# Mutating an antibody Fv against ribosomal protein bS16

The starting design was an antibody Fv modelled against bS16, a protein of the bacterial small ribosomal subunit. Its heavy chain met one end of a target helix, while its light chain covered the other end and the C-terminal tail. All structures and binding effects described here were computed, not measured.

Target: MITLAVRIRLSRIGRKHEAVFRMIAADSRNSRDGKFIEILGHYDPRRDPPKIELKEDRVLYWHKMGAKPTASSYSLIKKAGIELP

Starting Fv: VH: EVQLQESGPSLVKPSQTLSLTCSVTGDSITYRAWSWIRKFPGNKLEYMGYINSGGDTIYHPSLKSRISITRDTSKNQYYLQLNSVTTEDTATYYCARLYYPYWGQGTSVTVSS VL: DIVLTQSPATLSVTPGDSVSLSCRASQSVGGWLHWYQQKSHESPRLLIKYISRLQSGIPSRFSGSGSGTDFTLSINSVETEDFGMYFCQQTYGDNYTFGGGTKLEIK

The predicted pose of the binder on its target:
Amino acid sequence: MITLAVRIRLSRIGRKHEAVFRMIAADSRNSRDGKFIEILGHYDPRRDPPKIELKEDRVLYWHKMGAKPTASSYSLIKKAGIELP
Amino acid sequence: EVQLQESGPSLVKPSQTLSLTCSVTGDSITYRAWSWIRKFPGNKLEYMGYINSGGDTIYHPSLKSRISITRDTSKNQYYLQLNSVTTEDTATYYCARLYYPYWGQGTSVTVSS
Amino acid sequence: DIVLTQSPATLSVTPGDSVSLSCRASQSVGGWLHWYQQKSHESPRLLIKYISRLQSGIPSRFSGSGSGTDFTLSINSVETEDFGMYFCQQTYGDNYTFGGGTKLEIK
């Protein structure tokens, strides 16, 4: 099996003027169309405090597989209290 | 402080379904993965499976045909159902939070006629 | 399944001794190897996560080491409170597994 470069990143899913996000694992070469391998959770920055709901086991799985989070995804993973080894 | 408490019957007849509840306080079951583990006579531990924050489940392959882990987020509880039990299912059952483990005290379940 | 083999099955020691408990995996588990203690009439307690990360509230006399398939839990100067069962666990594979345990008992 060919190993693909995978990123953990945010994908916007809200309507115009509704900044709601989905955290995804995606092939780094497919940055368009919101294509993804897996949905890792959701982020709603409109709340106070912001609502962060992540599937910890799936975030850790992709970390185990070598996926690199974007700066914004890393910040949310840390805020969610997920310890990366 | 996070606390987990198992509850359910201590005696189940063969061929019946074992049903256990884990009540969680001090944390929301929607933010972490929540496990069931059992300890057999003779101190052997078996990881049965978990339910993640999104409600997805992962089960040990040997149990896949008989196990169900579910939750009720409004009660902050998650559940184990183990169908078609035999005397080999006699064990102490624990609920536990994955990776940041708080464990319940365990509940002893005997499967016997 | 990834099989974890712990040795010895029983280790009899005097308080003050230093000991090492072995955990060997049937295949590489990377850094996804953890250690638990279970004393009589208690639930298991996480001692060490990810090979060597000592958990909060665990005495510094406990340490973990190893890589690949061979892992060690070390207890420097065993105290009377340390007697009980010790289990390794791997969370690398799709199915998490525990070792068979090592009983640490007073000589």

Numbering runs sequentially along each chain. On the target helix, heavy-chain R32 and Y100 engaged E56, heavy-chain Y99 and light-chain W32 lay against L60, and the backbone of light-chain T91 and Y92 hydrogen-bonded to K64. Light-chain K49, Y50 and R53 gathered around the target's tail, E83 to P85.

Each step was made on, and compared with, the best design so far, called the template.

## Step 1: heavy-chain G54→N and light-chain D94→V

Neither heavy-chain G54 in CDR-H2 nor light-chain D94 in CDR-L3 had a lasting target contact. Predicted affinity increased, and the double mutant became the template. N54 hydrogen-bonded to target E38 and K55 and lay against R58, while V94 stayed out of contact. An amide can both donate and accept hydrogen bonds, which suits such mixed charges, though neither mutation was tested alone.

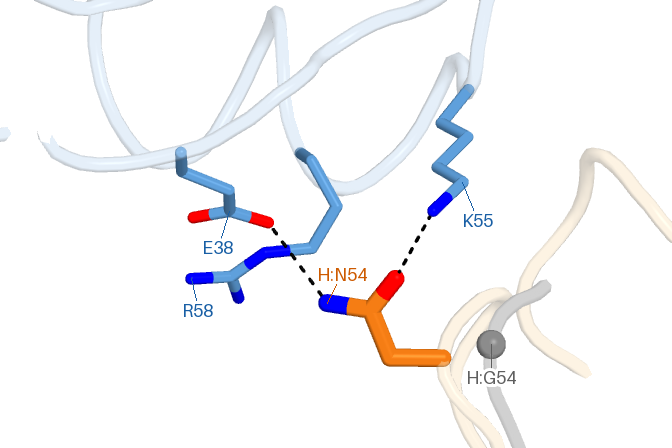
Heavy-chain G54→N with the old binder laid onto the new pose, showing the old residue in gray, the new in orange, and target E38, K55 and R58 in blue. The close-ups each come from a single predicted structure, whose polar contacts are dashed; the text goes by what most predictions agree on, which may be fewer bonds.

## Step 2: heavy-chain S53→V and light-chain Y92→S

Heavy-chain S53 touched target K55 and hydrogen-bonded to D57 through both backbone and side chain. Light-chain Y92 rested against target K64 and bonded to it through its backbone. The pair was predicted to be strongly deleterious. No reliable pose emerged, so the loss of the serine hydroxyl and the tyrosine ring are only candidate explanations.

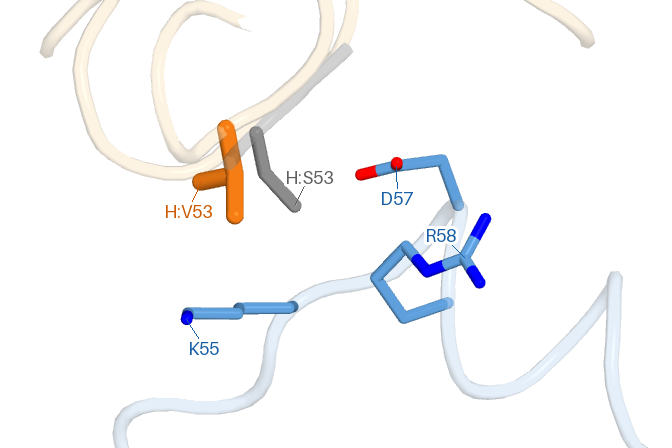
Heavy-chain S53→V laid onto the earlier pose, with target K55, D57 and R58.

## Step 3: heavy-chain Y31→E and Y99→W

Y31 in CDR-H1 hydrogen-bonded to target E53, lay along E53 and L54, and paired backbone to backbone with E56. Y99 in CDR-H3 covered target D57 and L60. Computed binding went down. W99 kept both neighbours, but E31 lost the tyrosine's contacts and brought a negative charge close to target E53, a likely source of repulsion. Heavy-chain R32 also stopped packing against target E56.

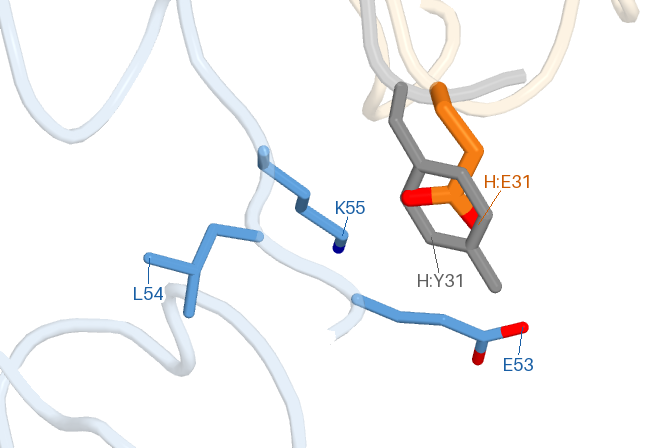
Heavy-chain Y31→E with target E53, L54 and K55.

## Step 4: heavy-chain Y31→H and light-chain Y50→M

Heavy-chain Y31 was changed again, along with light-chain Y50, whose CDR-L2 ring touched target E83 and P85. This variant scored below the template. H31 kept target L54 and the backbone bond to E56 but lost E53, and M50 retained only P85. Each replacement seems to have covered less of the target.

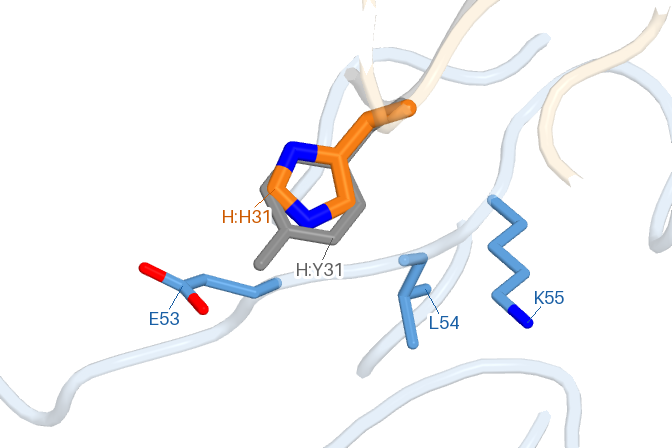
Heavy-chain Y31→H with target E53, L54 and K55.

## Step 5: heavy-chain N52→D and N54→I

In CDR-H2, N52 only grazed target D57 and R58, while N54 bonded to E38 and K55. Predicted affinity decreased sharply. D52 formed a salt bridge with target R58 but sat near the like charge of D57. I54 lay against target K55 and R58 without the amide's hydrogen bonds, plausibly leaving charged groups covered but unpartnered.

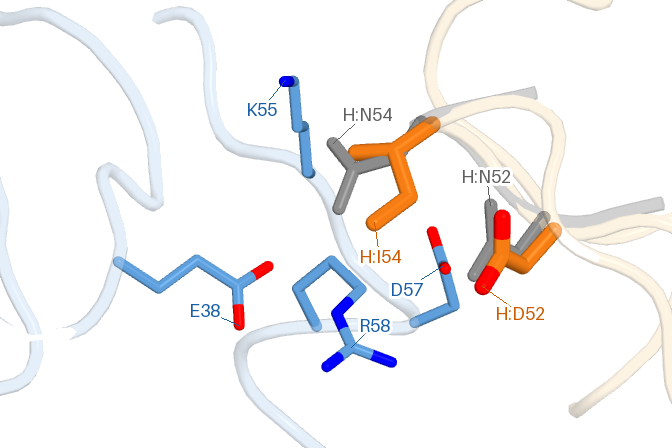
Heavy-chain N54→I and N52→D with target E38, K55, D57 and R58.

## Step 6: light-chain T91→L

T91 in CDR-L3 reached target K64 only through a backbone hydrogen bond. This single mutation was predicted to be beneficial and was carried forward. L91 made the same bond and nothing new, so the contacts do not explain the gain. Leucine may support the loop better from within the Fv.

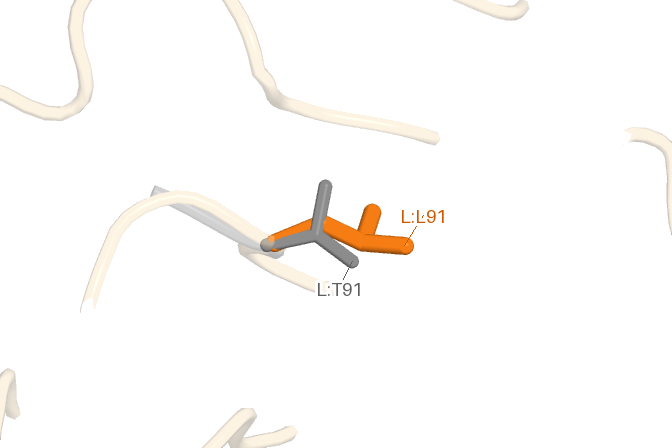
Light-chain T91→L, with no target residue near enough to draw.

## Step 7: heavy-chain A33→K and light-chain W32→D

Heavy-chain A33 sat against target D57, and light-chain W32 in CDR-L1 spanned target L60, K64 and P85. The variant was predicted to bind far worse, and its placement was too uncertain to assign contacts. Aspartate could hardly replace an indole over leucine and proline, and lysine may not have fitted the alanine's space.

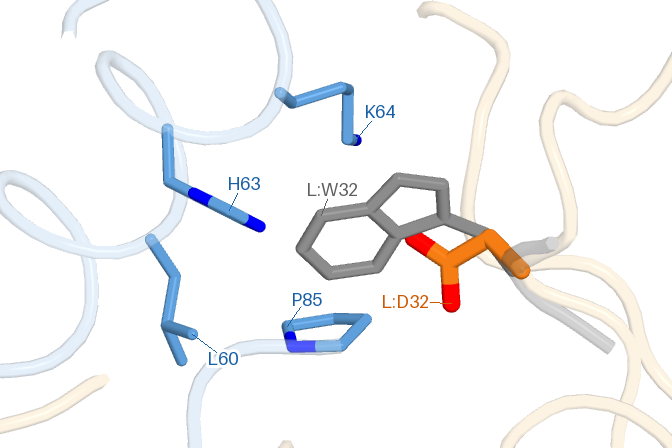
Light-chain W32→D laid onto the earlier pose, with target L60, H63, K64 and P85.

## Step 8: heavy-chain A33→H and light-chain R53→N

Heavy-chain A33, beside target D57, was mutated together with light-chain R53, which lay along target E83 and P85, salt-bridged E83 and bonded to the L84 backbone. Computed binding fell. H33 still touched D57, while N53 kept only a hydrogen bond to E83. Light-chain W32 gained target H63, but heavy-chain R32 and Y100 lost packing against E56, and Y100 lost a bond to the E83 backbone. The bulkier histidine may have shifted the interface, adding to the losses at the tail.

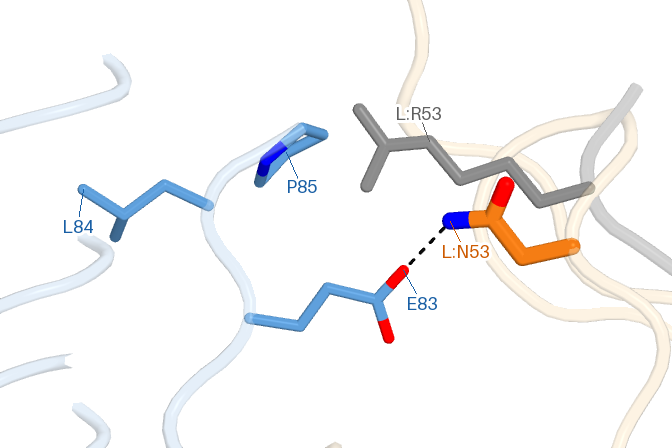
Light-chain R53→N with target E83, L84 and P85.

## Step 9: heavy-chain Y31→E and N54→R

Y31 now lay along target E53 and K55, with its hydrogen bonds intact, and N54 bridged target E38 and K55. Changing both was predicted to be strongly deleterious. E31 kept the backbone pairing but again approached target E53. R54 salt-bridged target E38 yet came close to R58, and light-chain R53 lost its packing against E83. Repulsion at both mutated sites probably outweighed the new ion pair.

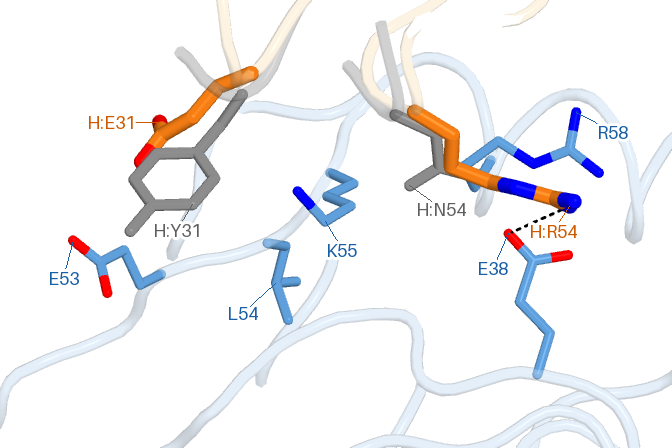
Heavy-chain Y31→E and N54→R with target E38, E53, L54, K55 and R58.

## Step 10: heavy-chain N52→D

N52, at the fringe of target D57 and R58, was now changed alone. The mutation was predicted to be neutral, and the template stayed. The salt bridge to R58 and the repulsion from D57 reappeared and presumably cancelled. This points to N54→I as the main cost in step 5, although the template had changed in between.

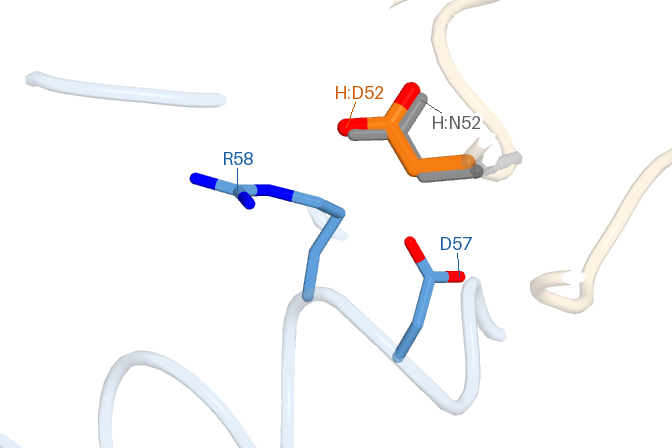
Heavy-chain N52→D with target D57 and R58.

## Step 11: heavy-chain R32→K and Y99→L

R32 in CDR-H1 lay against target E56 and formed a salt bridge with it, and Y99 covered target D57 and L60. Predicted affinity decreased. K32 still touched E56 but lost the bridge, perhaps for want of arginine's reach. L99 kept the same neighbours, though the missing ring could also have mattered.

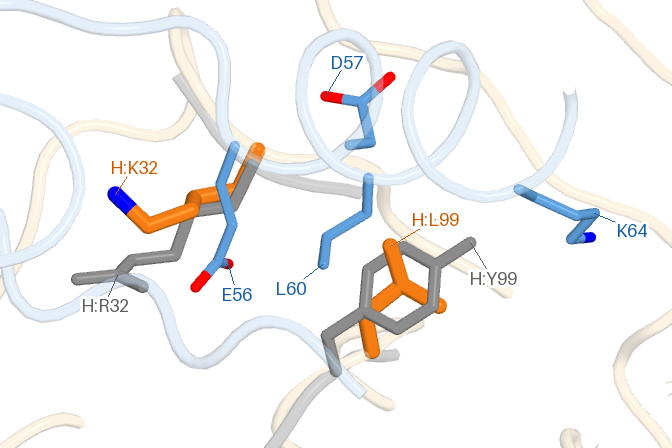
Heavy-chain Y99→L and R32→K with target E56, D57, L60 and K64.

## Step 12: light-chain Y50→K and R53→K

Y50 rested on target P85, and R53 engaged the tail from E83 to P85. The double lysine mutant scored below the template. K50 only brushed P85, and K53 kept just the salt bridge to E83. Light-chain W32 lost target L60 and P85, and light-chain K49 lost its bridge to E83. Flexible, clustered lysines apparently held the tail less well than the flat groups they replaced.

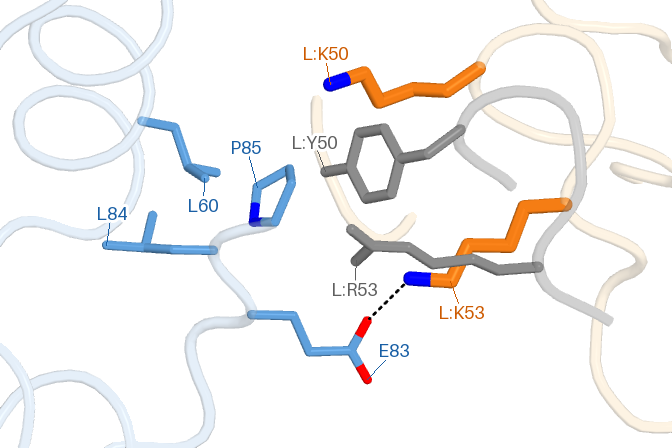
Light-chain R53→K and Y50→K with target L60, E83, L84 and P85.

## Step 13: heavy-chain Y31→I and Y99→R

These tyrosines lay over target E53 and K55, and over D57 and L60, respectively. Computed binding went down steeply. I31 touched target E53 and L54 and kept the backbone pairing, but not the hydrogen bond to E53. R99 retained only target L60, making no salt bridge with D57. Light-chain K49 gained packing against target E83, which apparently could not make up for losing the rings.

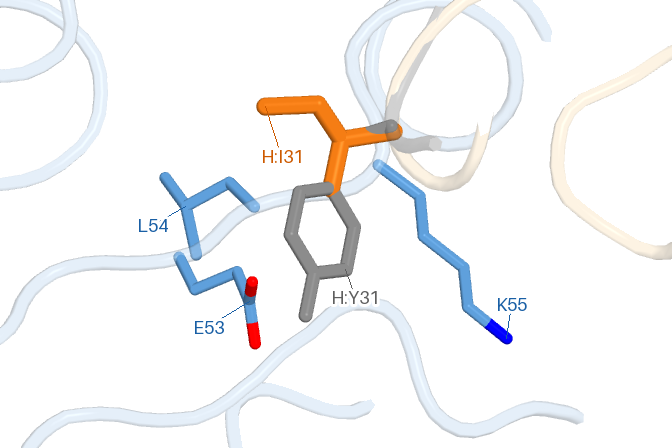
Heavy-chain Y31→I with target E53, L54 and K55.

## Step 14: light-chain N95→I

N95 in CDR-L3 had no persistent contact with the target. The variant scored about level with the template and was not kept. I95 made no lasting contact either, consistent with a position outside the interface.

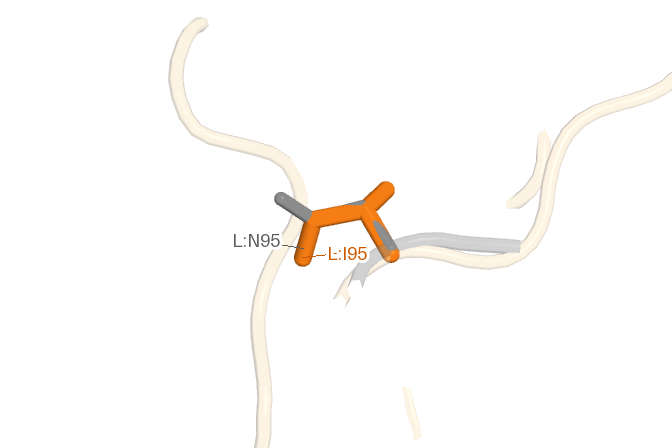
Light-chain N95→I, with no target residue near enough to draw.

## Step 15: heavy-chain Y99→F and light-chain R53→Y

Heavy-chain Y99 covered target D57 and L60, and light-chain R53 held target E83, L84 and P85. Predicted affinity hardly changed, so the template remained. F99 preserved its contacts, suggesting that the hydroxyl was dispensable. Y53 merely grazed E83, and the contacts do not explain why this cost so little. Unless F99 compensated, the arginine's salt bridge was not essential.

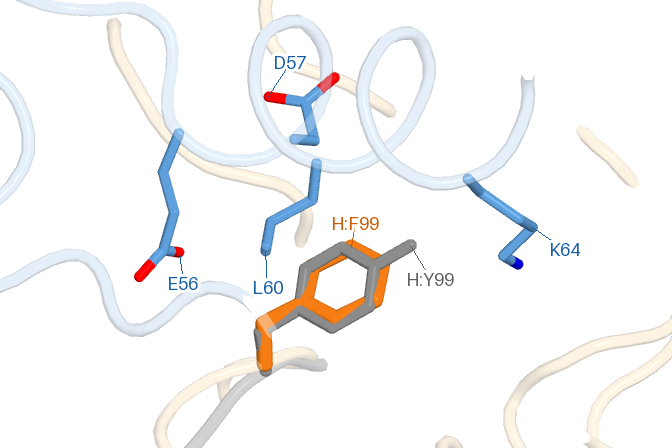
Heavy-chain Y99→F with target E56, D57, L60 and K64.

## Step 16: heavy-chain Y99→K and light-chain Y92→W

Heavy-chain Y99, over target D57 and L60, was changed along with light-chain Y92, beside target K64. The result was predicted to bind much worse. W92 kept both the packing and the backbone bond, whereas K99 lost D57, as arginine had. A charge next to the hydrophobic L60 is the likelier cause, though the larger ring at 92 may have contributed.

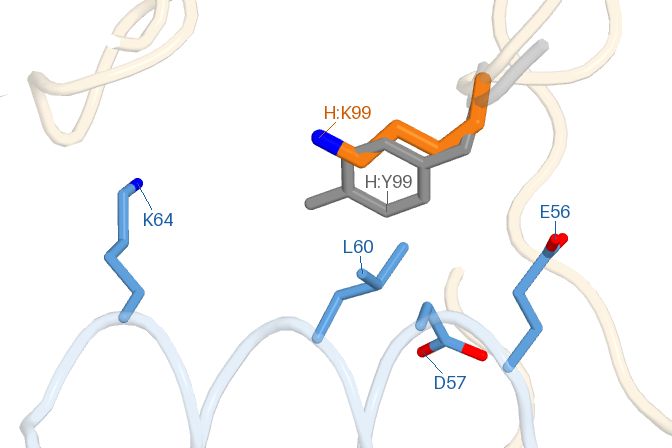
Heavy-chain Y99→K with target E56, D57, L60 and K64.

## Step 17: heavy-chain Y31→F and light-chain Q55→A

Heavy-chain Y31 lay along target E53 and K55 and bonded to E53 and the E56 backbone, while light-chain Q55 in CDR-L2 had no lasting contact. Computed binding went up, and this became the template. F31 lost the bond to E53 but kept the rest, and A55 stayed clear. Light-chain W32 gained target H63, while heavy-chain Y100 let go of E56 and E83. The six-membered ring seems to have mattered more than its hydroxyl, but the contacts do not account for the gain, which could belong to either mutation.

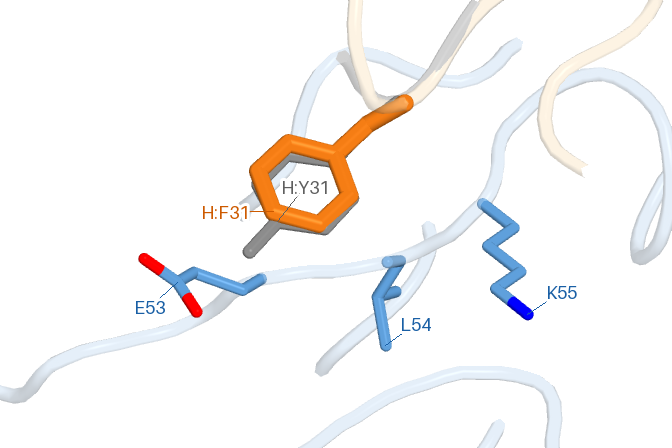
Heavy-chain Y31→F with target E53, L54 and K55.

## The final design

The best design came from step 17 and carried heavy-chain Y31→F and G54→N with light-chain Q55→A, T91→L and D94→V. It was predicted to bind far better than the start, with a confidently modelled interface.

Final Fv: VH: EVQLQESGPSLVKPSQTLSLTCSVTGDSITFRAWSWIRKFPGNKLEYMGYINSNGDTIYHPSLKSRISITRDTSKNQYYLQLNSVTTEDTATYYCARLYYPYWGQGTSVTVSS VL: DIVLTQSPATLSVTPGDSVSLSCRASQSVGGWLHWYQQKSHESPRLLIKYISRLASGIPSRFSGSGSGTDFTLSINSVETEDFGMYFCQQLYGVNYTFGGGTKLEIK

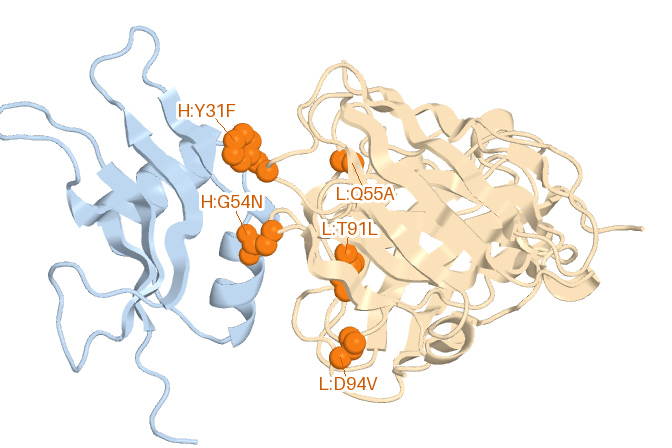
The final complex, with the target pale blue, the binder pale orange and the side chains that differ from the start as orange spheres.

## What this target wants from a binder

Since most mutations came in pairs, preferences at individual positions are largely inferred. On the heavy chain, the predictions favor phenylalanine or tyrosine at 31, along target E53 and K55, and at 99, over D57 and L60. They favor arginine at 32 for target E56, a small residue at 33, serine at 53 for D57, and asparagine at 54 between E38 and K55.

On the light chain, they favor tryptophan at 32 across target L60, H63, K64 and P85, tyrosine at 50 against P85, and leucine at 91 with tyrosine at 92, where the backbone holds K64. Light-chain K49 and R53 pair with target E83, although tyrosine appeared tolerable at 53.

The predictions argue against an acid facing target E53, a charge in place of the rings over L60, and arginine or isoleucine at heavy-chain 54. Opposite charges lie side by side on this target, so each new salt bridge came with a like-charged neighbour, and rings and neutral hydrogen-bonding groups generally fared better in the models.